# Mutations in a nanobody directed at a phosphotransferase IIB component

A glutamate near the C-terminus of the lichenan-specific phosphotransferase enzyme IIB component from Eubacteriales is the meeting point for two loops of a 126-residue nanobody. Around it, this target presents charged helical surfaces, a few aliphatic side chains and its own N-terminus. All structures and binding effects described here are computed predictions, not experimental measurements.

Target sequence: MYNIVLCCVSAVSSSVMVTKIKEACTRDNIKALVWSIGEAGLDLAWSEADVIMLTPQVRHLESKLKERQDRRIPVAVISDKDFAAMDGDAVLKQAIQLIEESKK

Starting nanobody: QVQLVESGGGLVQAGDSLRLSCAASGRTSSDNATGWFRQALGKEREFVAVIIPRIDLTYYTDSVKGRFTISRDNAKNTVYLQMNSLKPEDTAVYYCARPEFDYIGRIRGEENYAYWGQGTQVTVSS

In silico complex, binder last:
């Protein structure tokens, strides 16, 4: 099961994107847990996530998260294009590719 | 349930191309994941490629990247594996597979695929 975490300024601010990703998972019968956090939730999410997808509003967190040593998981920024379009299919594709490449 | 039939295998020489087909019938969604796996004599079955058409996801094992292309026809009932620049180490029985309709866990894991074809032999002579 894929554990996909979105990080934005708050858990509420990414709720539409989370919904779009969940809808994409349902249409393709993909076992995924999709949920969102703000920066304050990162420590709890880190132990469970297979990937952290940052919204453009919090792209500045990318370097900080990639420096963590306690558990290595992929971190990526959702493009401005995909976020503006609320493109759940594009974000799901990106998330799966990152997870699969990291777990080779 | 879902029935899968592979075709297009054969004997070819190194450097040749082949196109494999995976025809699906029965209770199926055209947007489901379809994977290709292969099993060489005396070896375990290994992942080759997967497509999830609706999200435009394709993923390949490293040894076939740039040589193999997985695709789907417009009718969405057939998935293809175009195999270019074939090598003797590509010799195997090739299987297509689909997950249980409920959910797929990890796209590379063969344990997440419930429906399998009978396989088609690909033999690449040196």
């Amino acid at each position: 099961m894929y554990n996909i975490v979105l990080c934005c300024v708050s858990a509420v601010s990414s709720s539409v994107m989370v919904t779009k990703i969940k809808e994409a998972c349902t249409r393709d019968n993909i076992k995924a847990l999709v949920w969102s956090i703000g920066e304050a939730g990162l420590d709890l999410a880190w132990s469970e996530a297979d990937v952290i997808m940052l919204t453009p509003q919090v792209r500045h967190l990318e370097s900080k998260l990639k420096e963590r040593q306690d558990r290595r998981i992929p971190v990526a920024v959702i493009s401005d294009k995909d976020f503006a379009a609320m493109d759940g299919d594009a974000v799901l594709k990106q998330a799966i590719q990152l997870i699969e490449e990291s777990k080779k | 349930q879902v029935q899968l039939v592979e075709s297009g295998g054969g004997l070819v020489q190194a450097g040749d191309s082949l196109r494999l087909s995976c025809a699906a019938s029965g209770r199926t969604s055209s947007d489901n994941a379809t994977g290709w796996f292969r099993q060489a004599l005396g070896k375990e079955r290994e992942f080759v490629a997967v497509i999830i058409p609706r999200i435009d996801l394709t993923y390949y094992t490293d040894s076939v990247k740039g040589r193999f292309t997985i695709s789907r026809d417009n009718a969405k009932n057939t998935v293809y594996l175009q195999m270019n620049s074939l090598k003797p180490e590509d010799t195997a029985v090739y299987y297509c597979a689909r997950p249980e309709f409920d959910y797929i866990g990890r796209i590379r894991g063969e344990e997440n695929y419930a429906y399998w074809g009978q396989g088609t032999q690909v033999t690449v002579s040196s």

Numbering runs sequentially along each chain and follows no antibody scheme. The glutamate is target E100, initially contacted by binder Y59 in CDR2 and by binder I107 and R108 in CDR3. Every mutation is made in the binder.

## R54->S + F101->N + Y103->F

Consider R54->S + F101->N + Y103->F. In CDR2, R54 forms salt bridges with target D28 and D89, lies against target R27 and hydrogen-bonds to the backbone of target A24. In CDR3, F101 grazes target N29 and Y103 rests on target I30. Relative to the starting design, predicted affinity is lowered. No reliable pose emerges. The loss of the arginine's charge is a plausible cause, but the three effects cannot be separated.

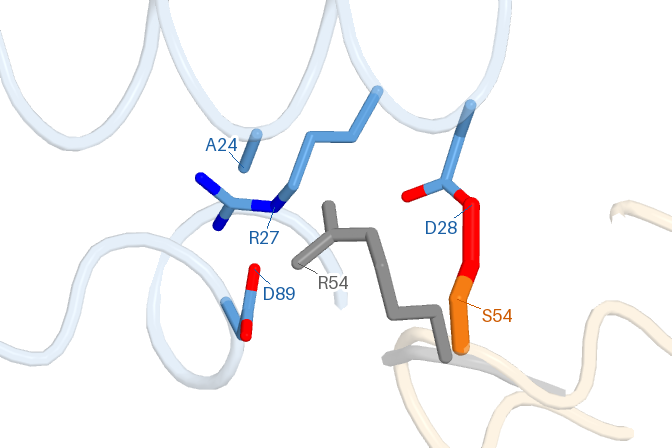
R54->S, with the old side chain in gray, the new one in orange and target A24, R27, D28 and D89 in blue. Here and below, any dashes link polar atoms that lie close in one sampled model; the text follows the consensus of the predictions, so the two can differ.

## G105->R

G105, in CDR3, makes only glancing contact with target M1 and Y2. Predicted affinity following G105->R turns out far lower, and the binder cannot be placed with confidence. In this sequence background, the loop may struggle to accommodate a long, charged side chain in place of glycine.

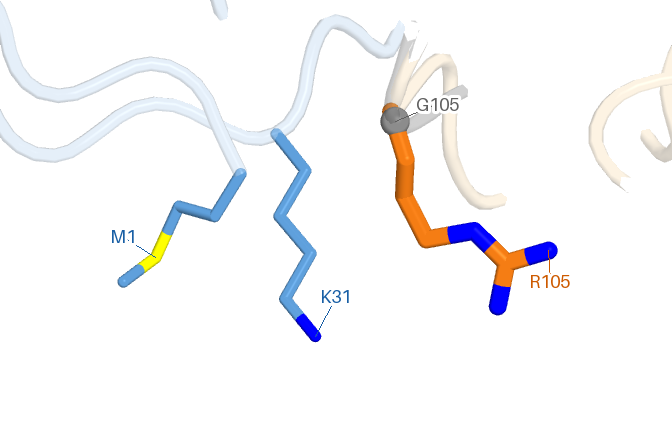
G105->R beside target M1 and K31.

## R106->P

R106, the next CDR3 residue, lies against target K103. The R106->P variant is predicted to show much weaker binding than the starting design. Its pose is uncertain, but proline removes a backbone NH and restricts backbone rotation, which may distort the loop.

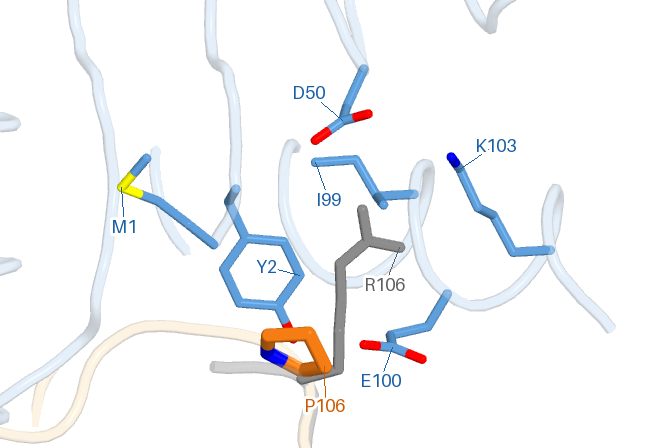
R106->P, overlaid on the earlier design's pose, near target Y2, E100 and K103.

## F101->K

F101->K puts a charge in place of the ring that brushes target N29. Against the starting design, this variant ties on predicted affinity and is not kept. Lysine makes the same marginal contact, suggesting that the interface depends little on this ring.

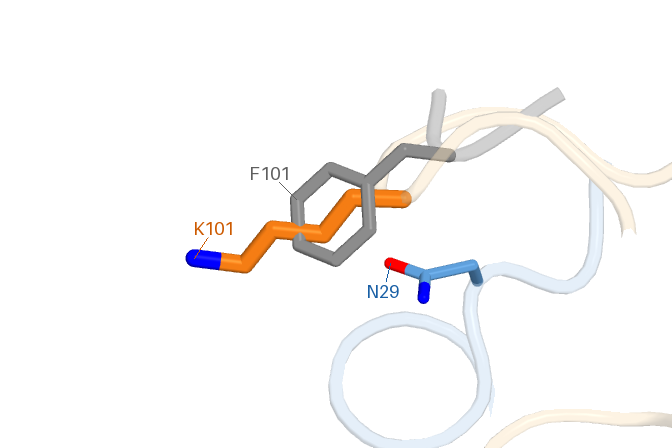
F101->K beside target N29.

## R54->K

Consider R54->K, which preserves the positive charge facing target D28 and D89. Relative to the starting design, predicted affinity is sharply lowered, and no dependable pose is found. Charge alone appears insufficient: lysine is shorter and lacks the flat guanidinium group with which arginine can donate hydrogen bonds to several partners.

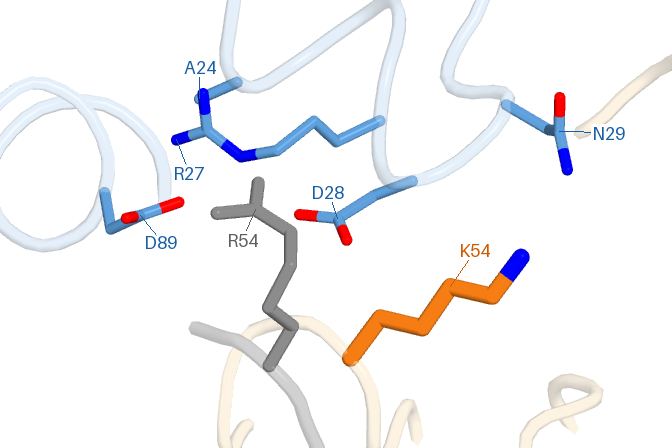
R54->K among target A24, R27, D28, N29 and D89.

## A33->I + T58->K + G105->R

A33 in CDR1 has no consistent target contact, T58 in CDR2 grazes target Q97, and G105 skims target M1 and Y2. Predicted affinity following A33->I + T58->K + G105->R turns out higher, making this the best design so far. All three mutations are carried forward.

I33 lightly touches target D28 and I30, while K58 still only grazes target Q97. R105 packs against target M1 and K31, despite sharing the lysine's charge. Since G105->R alone is predicted to be strongly unfavorable, its effect seems to depend on its companions, perhaps through loop positioning. No single mutation can take the credit.

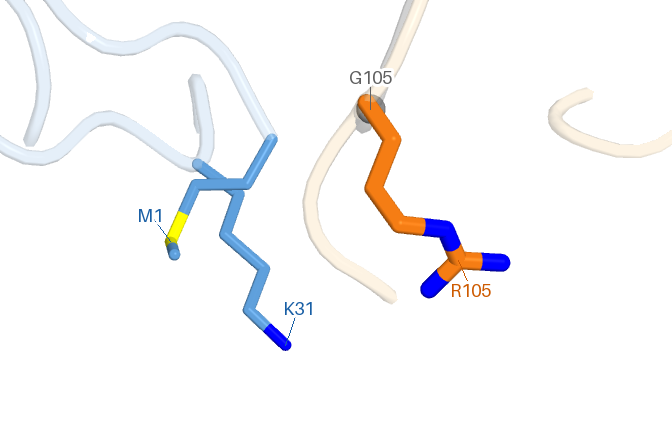
G105->R in the triple variant, with target M1 and K31.

## I104->L

In the new background, the backbone of CDR3 residue I104 hydrogen-bonds to the backbones of target N29 and K31. The I104->L variant is expected to bind on par with the best design so far and is not adopted. Leucine keeps only the bond to target K31, and binder I107 loses its backbone bond to target E100. A similar aliphatic side chain apparently preserves enough of the arrangement.

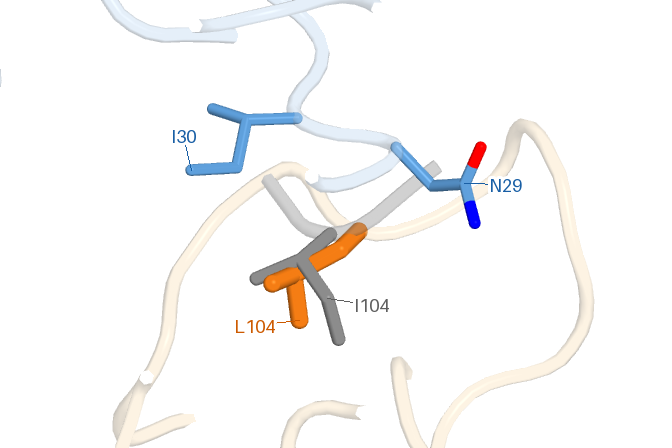
I104->L beside target N29 and I30.

## I33->A + I52->T + R106->F

I33 brushes target D28 and I30, and I52 in CDR2 rests on target D28. R106 now lies against target Y2, E100 and K103, forming a salt bridge with the glutamate. Against the best design so far, the I33->A + I52->T + R106->F variant ties on predicted affinity and is set aside.

A33 has no steady contact, T52 hydrogen-bonds to target D28, and F106 packs against target M1, Y2 and K103. Binder R54 trades its salt bridge with target D28 for a backbone hydrogen bond and loses its bond to target A24, while binder P53 and I55 gain packing. These gains and losses may cancel.

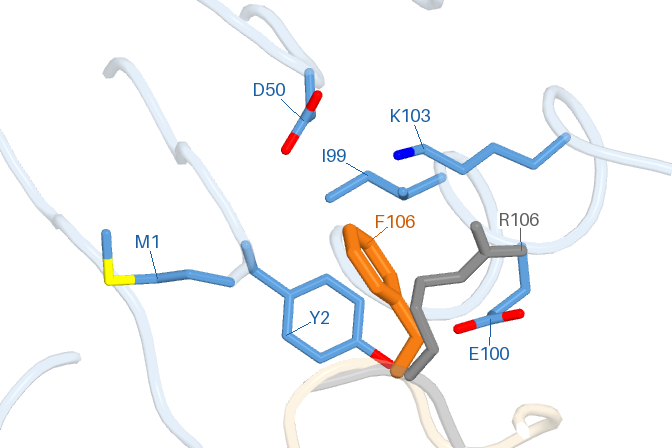
R106->F near target M1, Y2, E100 and K103.

## D56->R

Consider D56->R in CDR2, where the aspartate holds target K93 through a salt bridge and a backbone hydrogen bond. Relative to the best design so far, predicted affinity is greatly lowered. The pose is unresolved, but reversing the charge probably turns attraction to the lysine into repulsion.

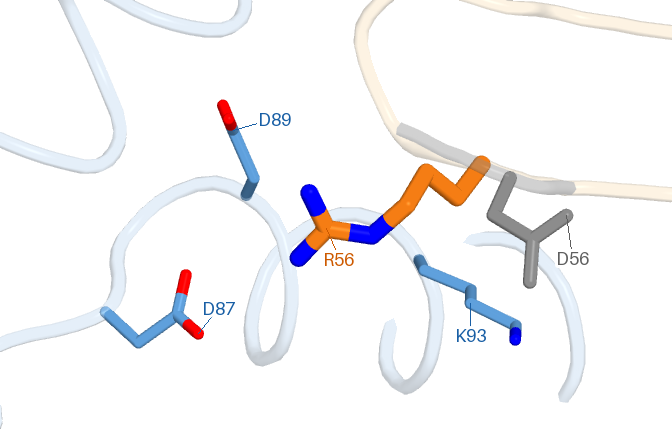
D56->R, overlaid on the earlier design's pose, with target D87, D89 and K93.

## R54->W + K58->I + Y103->L

R54 pairs with target D28, K58 skims target Q97, and Y103 now lies across target N29, I30 and K31. Computed affinity following R54->W + K58->I + Y103->L turns out far lower, with no trustworthy pose. Removing both a salt bridge and an aromatic contact may loosen two loops at once, although the individual contributions are unknown.

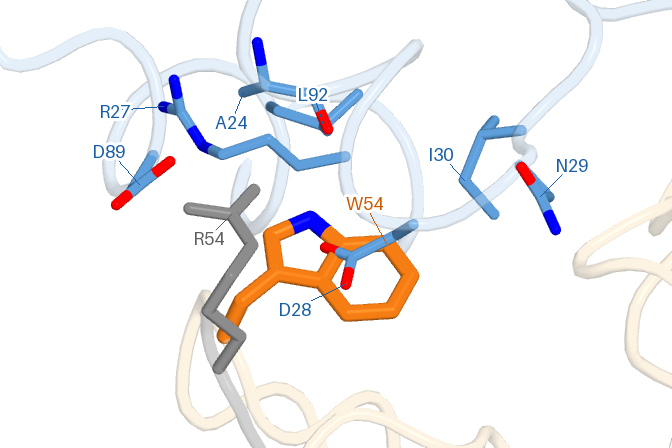
R54->W, overlaid on the earlier design's pose, near target A24, R27, D28 and D89.

## N112->D

N112 lies late in CDR3 and makes no consistent contact with the target. The N112->D variant is predicted to bind more strongly than the best design so far, and it becomes the basis for subsequent variants.

D112 also has no steady target contact. Elsewhere, binder R105 gains a backbone-to-backbone hydrogen bond with target M1, and the charge of binder R106 no longer sits close to that of target K103. The aspartate may help organize this arginine-rich loop, but the contacts do not establish how.

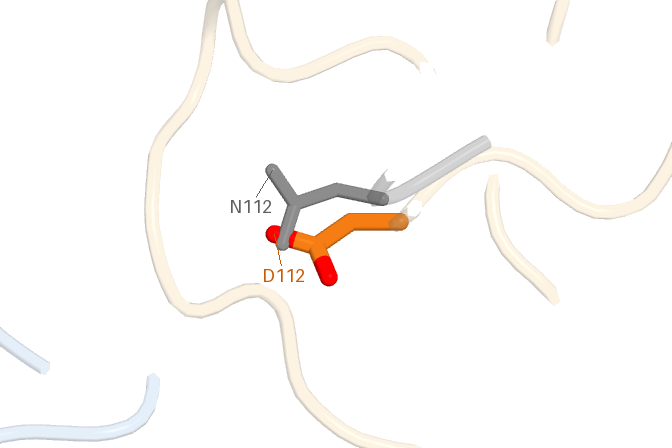
N112->D, with no target residue near enough to draw.

## R54->K + Y59->N + F101->V

R54 forms a salt bridge with target D28, Y59 rests on target E100 and hydrogen-bonds to target E101, and F101 grazes target N29. Against the best design so far, the R54->K + Y59->N + F101->V variant loses heavily on predicted affinity. It has no well-defined pose. R54->K might suffice, given its earlier result, and the short asparagine may also fail to reach the tyrosine's partners.

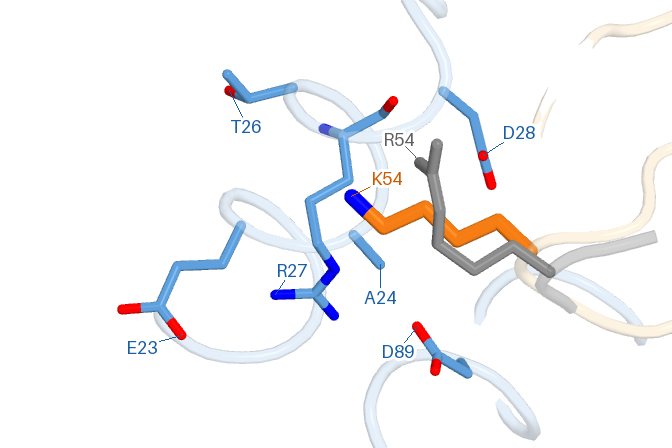
R54->K, overlaid on the earlier design's pose, near target A24, R27, D28 and D89.

## D102->G + I104->N + R106->Y

Consider D102->G + I104->N + R106->Y, all in CDR3. D102 brushes target N29, I104 pairs with the backbones of target N29 and K31, and R106 forms a salt bridge with target E100. Relative to the best design so far, modelled affinity is sharply lowered.

G102 still brushes target N29, but N104 loses both backbone bonds, and Y106 keeps the packing without the salt bridge. Binder Y103, R105 and D62 also lose interactions with target K31, M1 and K104, respectively. Because an aromatic residue at position 106 appears in an earlier tie, disrupted backbone pairing is a likelier explanation, though it is not isolated.

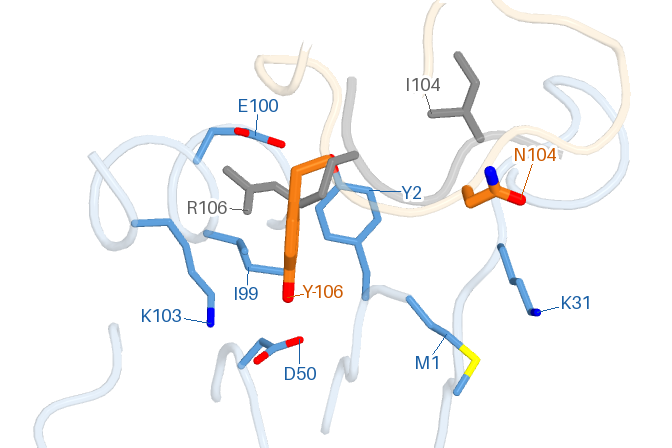
R106->Y and I104->N near target M1, Y2, K31, E100 and K103.

## R54->E

R54 lies against target R27 and D28, pairing with the latter's charge. Predicted affinity following R54->E turns out far lower, and no convincing pose is obtained. Glutamate could in principle attract target R27, but repulsion from target D28 and the loss of arginine's hydrogen bonding probably matter more.

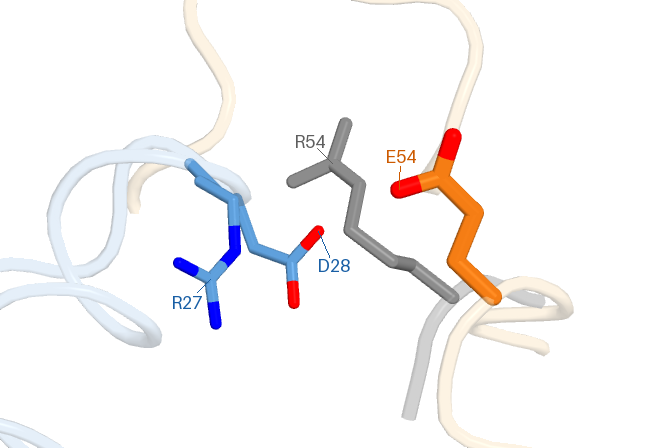
R54->E, overlaid on the earlier design's pose, with target R27 and D28.

## K58->L + Y103->L + I104->Y

K58 grazes target Q97, while Y103 and I104 engage the target loop from N29 to K31 through packing and backbone bonds, respectively. The K58->L + Y103->L + I104->Y variant is expected to show much weaker binding than the best design so far. With no reliable pose, the cause is uncertain, but moving the aromatic ring along by one position may spoil the fit against that loop.

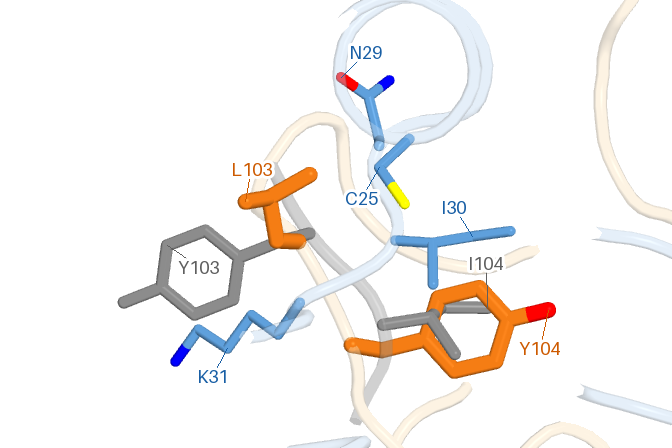
Y103->L and I104->Y with target C25, N29, I30 and K31.

## R54->K in the D112 background

Here lysine alone replaces the arginine that contacts target R27 and D28. Against the best design so far, the R54->K variant loses by a wide margin on predicted affinity. Its placement is again uncertain. The same result in two backgrounds supports the inference that arginine's reach and shape matter beyond its charge.

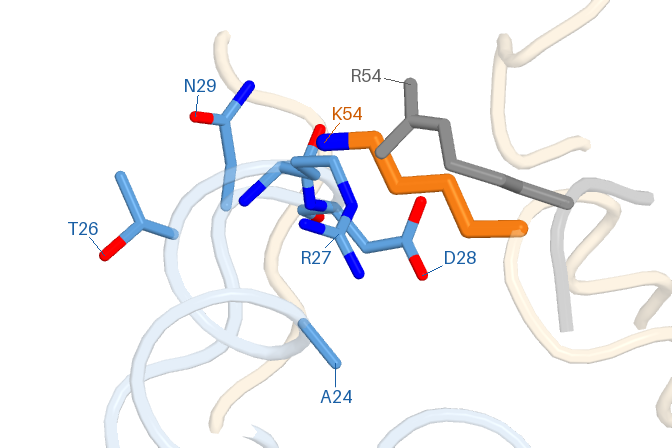
R54->K, overlaid on the earlier design's pose, with target A24, T26, R27, D28 and N29.

## I107->W

Consider I107->W in CDR3. The isoleucine packs against target I96 and E100 and makes a backbone hydrogen bond to target Y2. Relative to the best design so far, predicted affinity is greatly lowered. No clear pose results, and the bulky indole may be too large for this space.

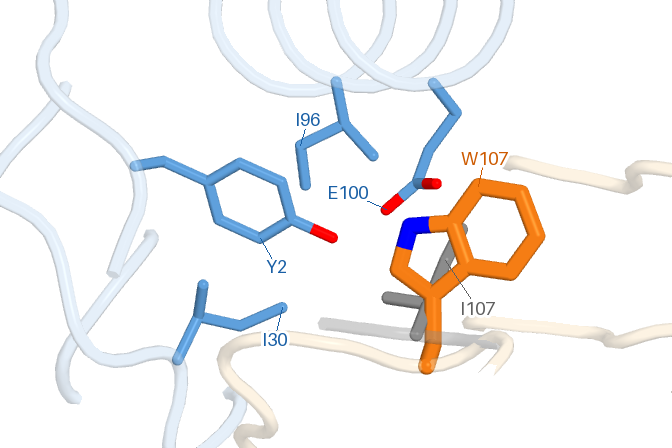
I107->W, overlaid on the earlier design's pose, with target Y2, I30, I96 and E100.

## A33->I + T58->K + G105->R + N112->D

The best design overall carries these four mutations. It is predicted to bind far better than the starting nanobody, with moderate confidence in the modelled interface.

Final sequence: QVQLVESGGGLVQAGDSLRLSCAASGRTSSDNITGWFRQALGKEREFVAVIIPRIDLKYYTDSVKGRFTISRDNAKNTVYLQMNSLKPEDTAVYYCARPEFDYIRRIRGEEDYAYWGQGTQVTVSS

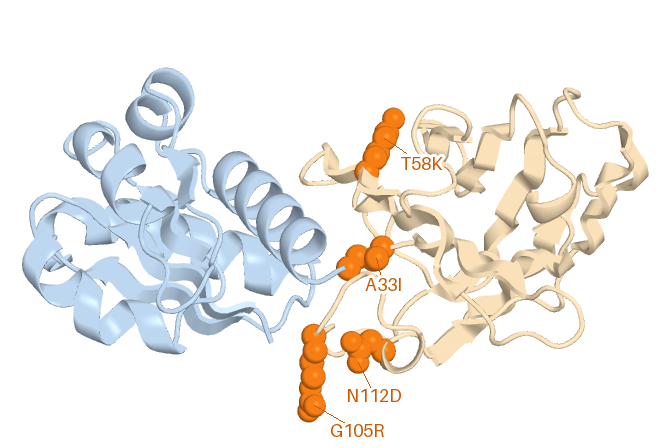
The whole final complex, with the target in pale blue, the binder in pale orange and side chains that differ from the start as orange spheres.

In CDR2, the predictions favor arginine at position 54 against target D28 and aspartate at 56 against target K93. Binder I55 and L57 add hydrophobic packing along the target's C-terminal helix, though neither is varied, and binder Y59 reaches target E100 and E101.

In CDR3, they favor a backbone that pairs with target M1, N29 and K31, with isoleucine or leucine at position 104 and isoleucine at 107. Tyrosine at 103 looks preferable, on the evidence of combined mutations only. Binder R106 and R108 meet the charge of target E100, although phenylalanine at 106 is tolerated in one combination. Aspartate is favored at 112, away from direct contact, whereas arginine at 105 gives a predicted gain only when introduced with I33 and K58.

The predictions argue against replacing binder R54, even with lysine, and against charge reversal at 56, proline at 106 or tryptophan at 107.